# Replacing residues in a nanobody against L-rhamnose mutarotase

The target is a bacterial L-rhamnose mutarotase, an enzyme that interconverts the α and β forms of the sugar rhamnose.

Target sequence: MLRKAFVMSVFPDSHDEYQRRHNPIWPELAEVLKNHGAHHYSIFLDKQRNLLFGYVEVESEARWEAIAQTDVCQRWWKHMGDVMPSNPDNSPISDALDPVFYLD

The starting binder is a nanobody (VHH) of 118 residues: EVQLVESGGRLVRTGGSLRLSCAASGSLFHIAYLGWFRQAPGKEREVVALITRSGSKTWHADFVKGRFTISRDNAKNTVYLQMNSLKPEDTAVYYCAARDLRLLYDYWGQGTQVTVSS

The predicted pose of the binder on its target:
């Protein structure tokens, strides 16, 4: 599996709402993620800097990228648009992080 | 590298209006958002309003909602803060800032003074 990490941001007054919306995420979104081979998906919040750090293990880069084309993911992104910075297509503004260590 | 230059700060009367400008130069490709912060003497700097790089999403602190509006002119690479219904407690140095998620840096301008008289 490929390990992916990334950083995003959340608006300063939206920490609790971001967390509330992810606990739980929509059942349909969880199903899409699992059906596209995503595993061990975690998001961590740095409250002082308003940063979110995501980690996910994926079976295939192509299947991971295909999630963005699903109706469920596009609706989720729009739903999240009032709590976090996003691109015009509603995807979260994010930057990939490089892996530097792993212990099985 | 991003450079930010604020302008437009001046003395205004209570209830008045003022528009601040922030000219941004350099590559904004990796900027998540730009925004306005303010700092009154003896107080910590606080966020006033934020706008995404494209201008498609905005956020305003509760203490300015309904009075201040952030906006962006992408053609001029300029961010604005329209300030209406000004109060003496809005007196502060206003800073333009940008956050670069790749480097996790904040870029800051030099600030522009806004003074609201009673």
């Amino acid at each position: 599996m490929l390990r992916k990490a990334f950083v995003m941001s959340v608006f300063p007054d939206s920490h609790d709402e971001y967390q509330r919306r992810h606990n739980p995420i929509w059942p349909e979104l969880a199903e899409v993620l699992k059906n596209h081979g995503a595993h061990h998906y975690s998001i961590f919040l740095d409250k002082q800097r308003n940063l979110l750090f995501g980690y996910v293990e994926v079976e295939s880069e192509a299947r991971w990228e295909a999630i963005a084309q699903t109706d469920v993911c596009q609706r989720w992104w729009k739903h999240m648009g009032d709590v976090m910075p996003s691109n015009p297509d509603n995807s979260p503004i994010s930057d990939a992080l490089d892996p530097v260590f792993y212990l099985d | 590298e991003v450079q930010l230059v604020e302008s437009g700060g001046r003395l205004v009367r209570t209830g008045g209006s003022l528009r601040l400008s922030c000219a941004a130069s350099g590559s904004l490709f990796h900027i998540a958002y730009l925004g306005w912060f303010r700092q009154a003497p003896g107080k910590e700097r606080e966020v006033v309003a934020l706008i995404t790089r494209s201008g498609s999403k905005t956020w305003h602190a509760d203490f300015v909602k309904g009075r201040f509006t952030i906006s962006r002119d992408n053609a001029k690479n300029t961010v604005y803060l329209q300030m209406n219904s000004l109060k003496p407690e809005d007196t502060a140095v206003y800073y333009c800032a940008a956050r670069d998620l790749r480097l996790l840096y904040d870029y800051w301008g030099q600030g522009t003074q806004v003074t609201v008289s009673s």

Residues are numbered sequentially along each chain, not by an antibody scheme. Every structure and change in binding described here is predicted, and none is measured.

The site combines β-strands, which carry target V7, M8 and L51, with loops around target P12, R49, P85 and I93. In the starting model, the binder's CDR2 lies against the target stretches F11 to D13 and P85 to P88. CDR3 covers the strand residues and reaches target R49, I93 and D95, while CDR1 rests its Y33 on target P85. Each design makes one replacement in the best design so far and is compared with it.

## 1. A32V in CDR1

Predicted engagement of the target by the A32V variant wanes. Binder A32 only grazes target P85 and I93, whereas the larger, branched valine settles against I93. Elsewhere, binder L101 gains contact with target S94, and binder L104 with target L51.

These added contacts do not explain the decline, a reminder that touching more of the target need not improve a design. The starting sequence remains the best design so far.

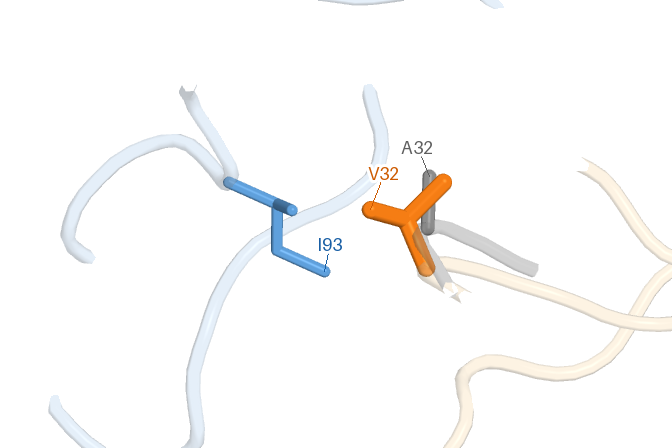
A32V beside target I93, with the old side chain in gray, the new one in orange and the target in blue. Here and below, any dashes link polar atoms that lie close in one sampled model; only those that persist from model to model count as bonds in the text.

## 2. R102K in CDR3

What R102K is predicted to do to binding is strengthen it. Binder R102 lies against target D95 and also makes a backbone hydrogen bond to it. Lysine stays against D95 without that bond, and neighboring binder L101 picks up target S94.

Both side chains are positive, which suits an aspartate partner. Lysine's smaller tip may be easier to accommodate, although the contacts offer no firm reason for the gain. R102K is carried forward.

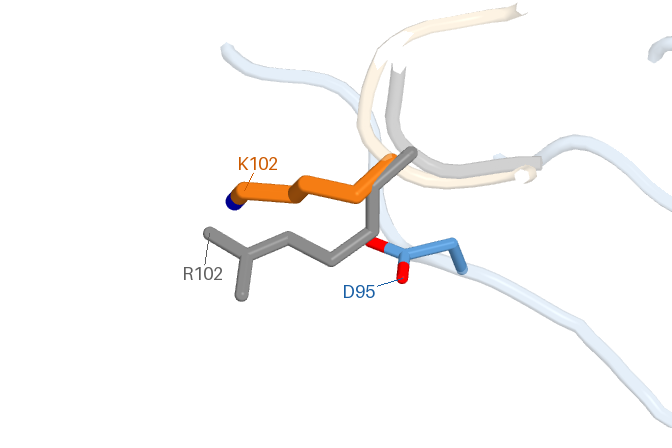
R102K shown with target D95.

## 3. R99D in CDR3

R99D greatly weakens modelled binding to the target. Binder R99 donates a hydrogen bond to the backbone of target R49 and leans on target L51. Aspartate gives up both and bonds to target S9 instead. Binder L101 gains target M8, but binder K102 leaves target D95.

A short, negative side chain has neither arginine's reach nor its hydrogen-bond donors, and the new bond apparently cannot compensate. R99 stays.

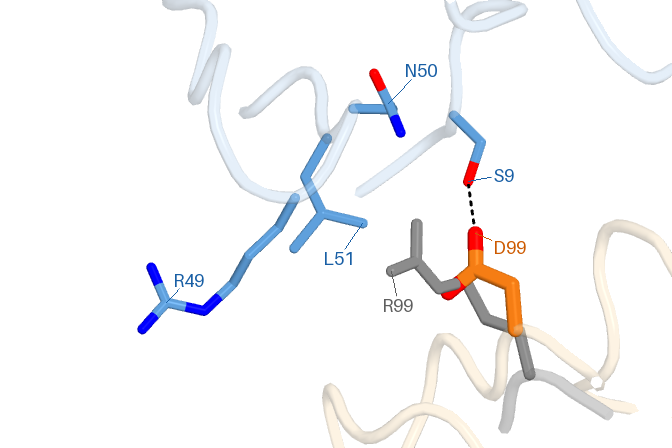
R99D among target S9, R49, N50 and L51.

## 4. R99T in CDR3

The expected effect of R99T on affinity is strongly detrimental. The variant cannot be placed on the target with confidence, so there are no new contacts to interpret.

Threonine is neutral, which suggests that negative charge is not the whole problem with aspartate. Both are probably too short to reach the backbone of target R49 while lying along target L51, as arginine does. The replacement is dropped.

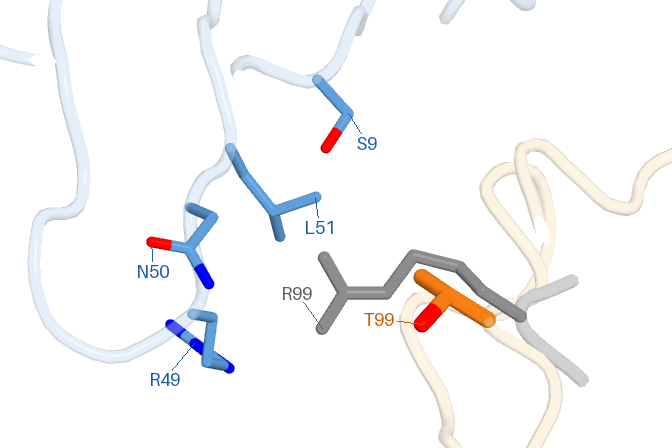
R99T in the region of target S9, R49, N50 and L51.

## 5. K57I in CDR2

Computed engagement of the target falls sharply with K57I. In the best design so far, binder K57 merely brushes target G81, S86 and N90, yet isoleucine leaves the complex without a reliable arrangement.

Such light contacts hardly account for so large a loss. One possibility is that this polar patch suits a flexible, positively charged side chain better than a stiff, branched hydrocarbon. Lysine is retained.

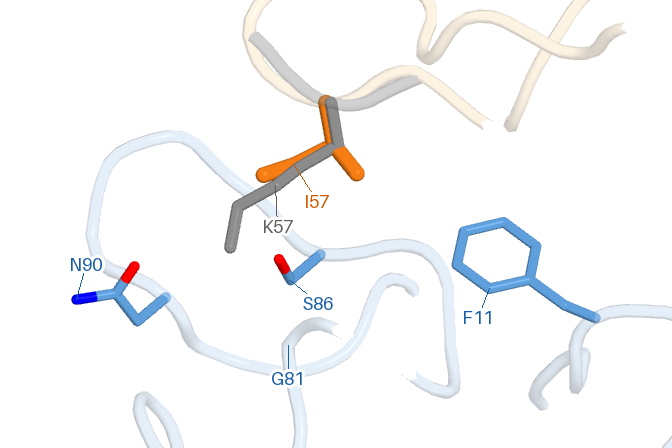
K57I with target F11, G81, S86 and N90.

## 6. L101F in CDR3

What L101F does to predicted binding is weaken it substantially. Binder L101 sits against target V7, I93 and S94. Phenylalanine keeps those partners and adds target M8, S9 and L51, while binder Y33 gains a hydrogen bond to target S9.

The wider footprint does not explain the result. A rigid aromatic ring may fit the surface formed by target V7 and I93 less comfortably than leucine, even though both are hydrophobic. L101 stays.

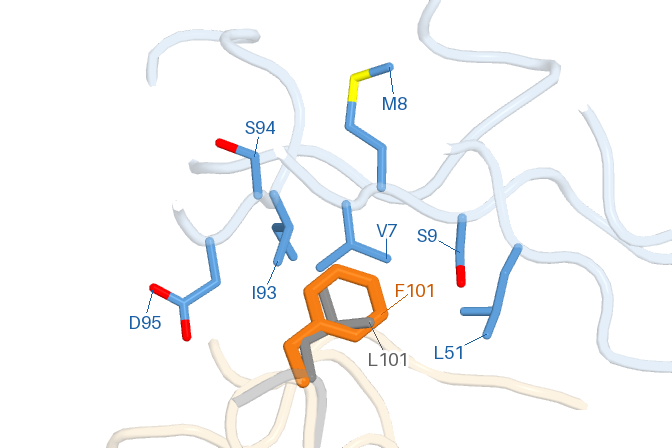
L101F surrounded by target V7, M8, S9, L51, I93 and S94.

## 7. W59I in CDR2

W59I is predicted to weaken binding to the target severely. Binder W59 spreads across target F11, P12 and D13 and hydrogen-bonds to D13. Isoleucine reaches only F11. Binder Y33 also loses target S9, and binder K102 loses target D95.

There are offsets: binder L50 meets target F11, binder L101 meets target M8, and binder D62 no longer sits near the like charge of target D13. Tryptophan's broad ring and NH donor seem to be worth more than these, and W59 is kept.

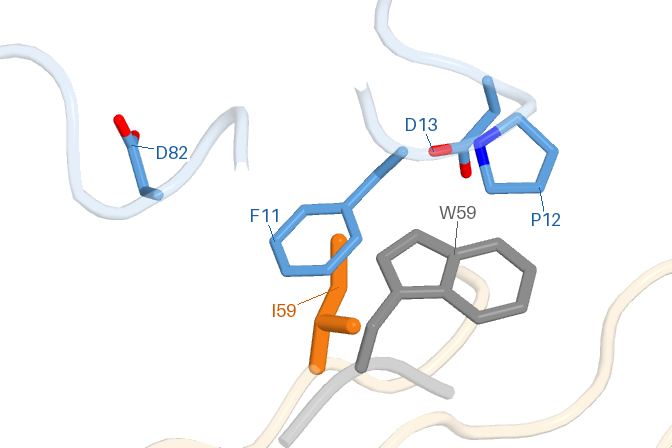
W59I next to target F11, P12 and D13.

## 8. S56Y in CDR2

The effect of S56Y on computed affinity is beneficial. Binder S56 touches only target P88. Tyrosine lies along target N87 and P88 and forms a hydrogen bond with target N90. In addition, binder Y33 bonds to target S9 and binder K57 to the backbone of target G81, although binder S54 loses target P88.

Tyrosine plausibly suits this loop because its ring can cover a proline while its hydroxyl reaches a polar partner. S56Y joins R102K in the best design so far.

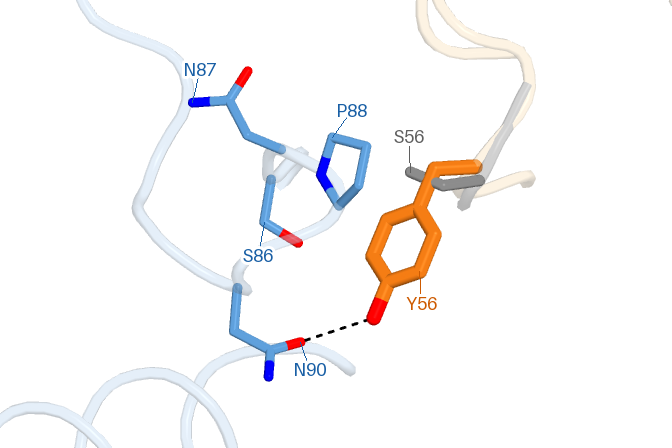
S56Y alongside target S86, N87, P88 and N90.

## 9. L101P in CDR3

Modelled engagement of the target by the L101P variant drops steeply. Leucine here rests on target V7 and I93, while the proline variant yields no trustworthy bound structure.

Proline offers less hydrophobic reach and restricts the backbone, so it may both uncover that patch and reshape CDR3. Taken with phenylalanine, it suggests that shape matters at this position. Leucine remains.

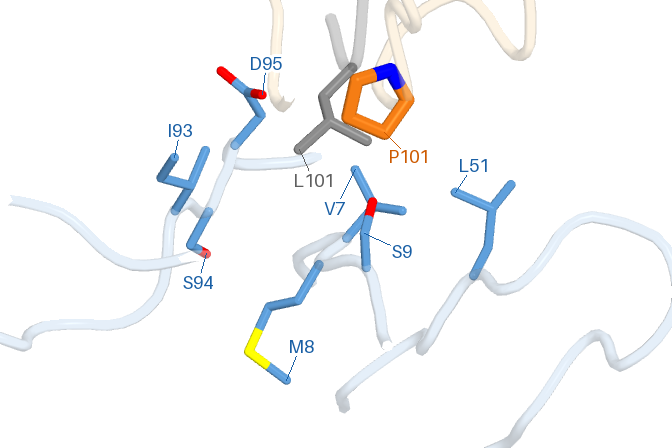
L101P with target residues including V7, M8, I93 and S94.

## 10. T52L in CDR2

What T52L is expected to do to binding is weaken it greatly. Threonine and leucine both contact target P85 and I93, so the larger side chain finds no new partner. Meanwhile binder L50 loses target P12, and binder Y56 loses its hydrogen bond to target N90.

A reasonable inference is that extra bulk in the middle of CDR2 nudges its neighbors out of place. T52 is kept.

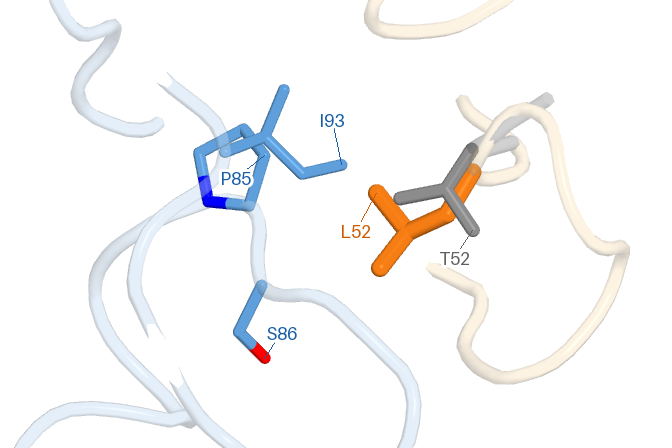
T52L facing target P85, S86 and I93.

## 11. L101F in CDR3, with Y56 present

L101F, now made in the design carrying S56Y, again greatly weakens predicted binding. This time phenylalanine abandons leucine's partners, target V7 and I93, and lands on target P85. Binder T52 loses P85, and binder L104 loses target V7, which points to a shifted binder.

The same replacement thus gives different contacts here and in design 6, with a similar outcome. The preference for leucine looks more dependable than either picture of phenylalanine, and L101 stays.

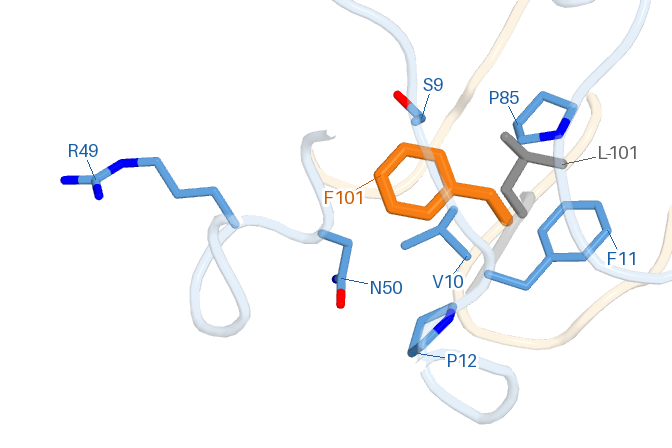
L101F with the old binder laid onto the new pose, near target residues including S9, F11, R49 and P85.

## 12. L104Q in CDR3

For predicted affinity, L104Q is highly detrimental. Binder L104 nestles against target V7 and F53 and makes a backbone hydrogen bond to target R49. With glutamine, no dependable pose emerges.

Valine and phenylalanine offer an amide no side-chain hydrogen bonds, so the likely cost is placing a polar group on a nonpolar strand surface. The replacement is not carried forward.

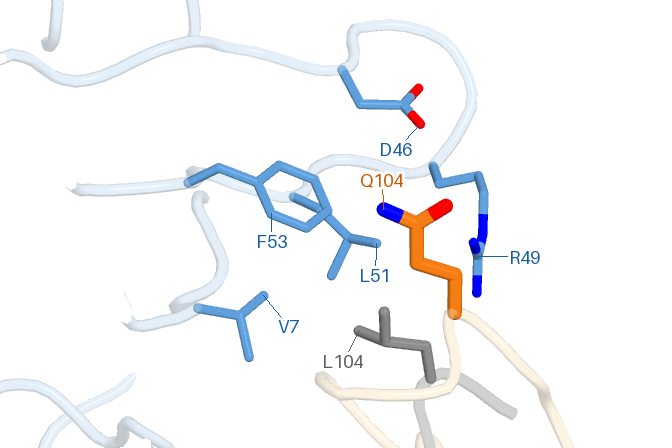
L104Q with the variant laid onto the earlier design's pose, showing target V7, D46, R49, L51 and F53.

## 13. K57R in CDR2

Engagement of the target by the K57R variant is predicted to intensify. With Y56 beside it, binder K57 contacts target F11 and G81 and hydrogen-bonds to target S86 and the G81 backbone. Arginine gives up F11 and the G81 bond, lies against G81 and S86, and bonds to S86 and target N90. Binder S54 also regains target P88.

Arginine preserves the charge and flexibility that isoleucine lacks, and its broad guanidinium group probably bridges these polar residues better than lysine's amine. The best design so far now carries S56Y, K57R and R102K.

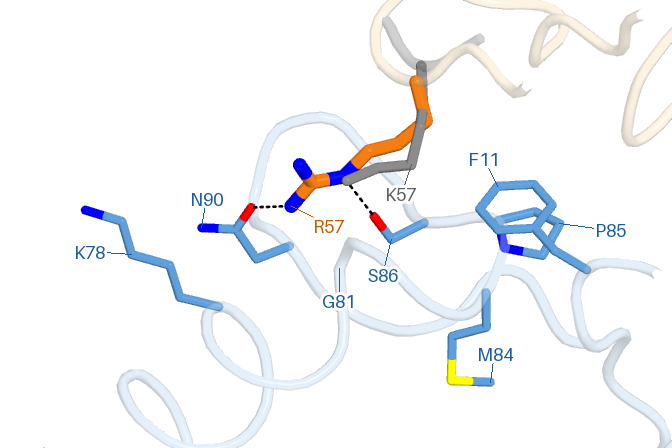
K57R amid target residues including F11, G81, S86 and N90.

## 14. W59M in CDR2

What W59M does to modelled binding is weaken it sharply. Methionine keeps contact with target F11 and D13 but loses target P12 and the hydrogen bond to D13. Binder Y33 loses its bond to target S9, while binder L101 gains target M8.

Methionine covers more of this loop than isoleucine does, yet neither supplies a ring for the proline or a donor for the aspartate. That shared lack may explain both results. W59 stays.

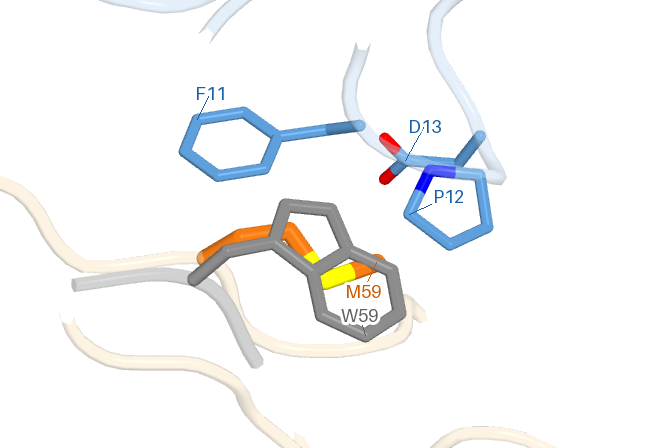
W59M against target F11, P12 and D13.

## 15. R99L in CDR3

R99L is computed to weaken binding to the target by a wide margin. Where arginine holds target L51 and the backbone of target R49, leucine makes no lasting contact. Binder Y33 also loses its bond to target S9, binder R57 no longer rests against target S86, and binder K102 leaves target D95.

Acidic, small polar and hydrophobic replacements all fare badly here, suggesting that the position needs arginine's length and donor tip together. R99 is retained.

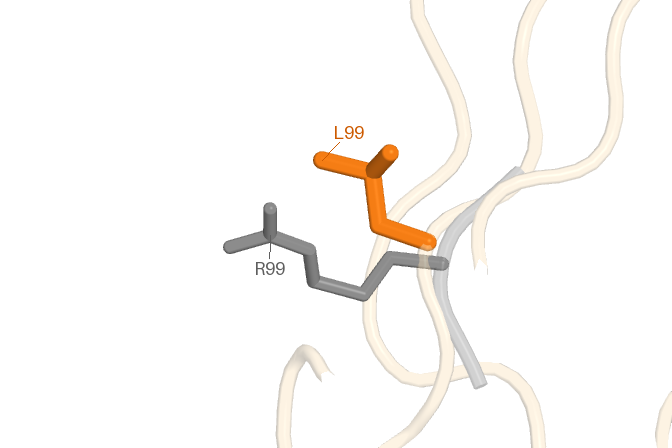
R99L with the old binder laid onto the new pose, where no target residue is close enough to be drawn.

## 16. Y56I in CDR2

The predicted effect of Y56I on affinity is very detrimental. Isoleucine still touches target P88 but loses target N87 and the hydrogen bond to target N90. Neighboring binder R57 also stops lying against target S86.

Hydrophobic contact with the proline is apparently not enough, which supports the idea that tyrosine's ring and hydroxyl are what suit this loop. Y56 is kept.

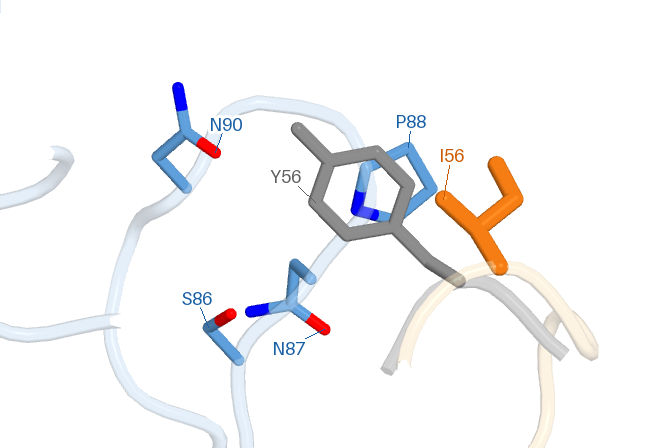
Y56I beside target S86, N87, P88 and N90.

## The resulting design

The overall best is design 13, which combines S56Y, K57R and R102K. It is predicted to bind far better than the starting nanobody, and its interface is modelled with confidence.

Final sequence: EVQLVESGGRLVRTGGSLRLSCAASGSLFHIAYLGWFRQAPGKEREVVALITRSGYRTWHADFVKGRFTISRDNAKNTVYLQMNSLKPEDTAVYYCAARDLKLLYDYWGQGTQVTVSS

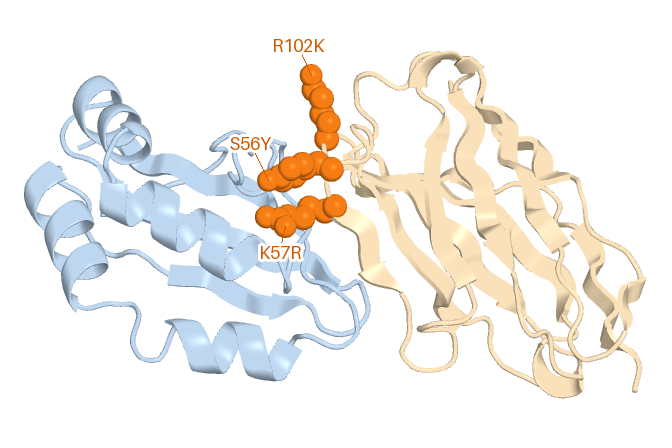
The whole final complex, with the target in pale blue, the binder in pale orange and the side chains that differ from the start as orange spheres.

## What this target wants from a binder

In CDR2, the predictions favor large side chains that both cover the target's loops and hydrogen-bond to them: tyrosine at 56 for target N87, P88 and N90, arginine at 57 for target G81, S86 and N90, and tryptophan at 59 for target F11 to D13. Binder position 52, against target P85 and I93, does better with compact threonine than with leucine.

In CDR3, they favor arginine at 99 to reach the backbone of target R49, leucine at 101 on target V7 and I93, and leucine at 104 on target V7, L51 and F53. Lysine is preferred to arginine at 102, beside target D95.

The predictions argue against aliphatic replacements at binder positions 56, 57 and 59, shorter side chains at 99, phenylalanine or proline at 101, polar glutamine at 104, and added bulk at 32 or 52. Across this site, they appear to reward a match in shape and chemistry more than a larger footprint.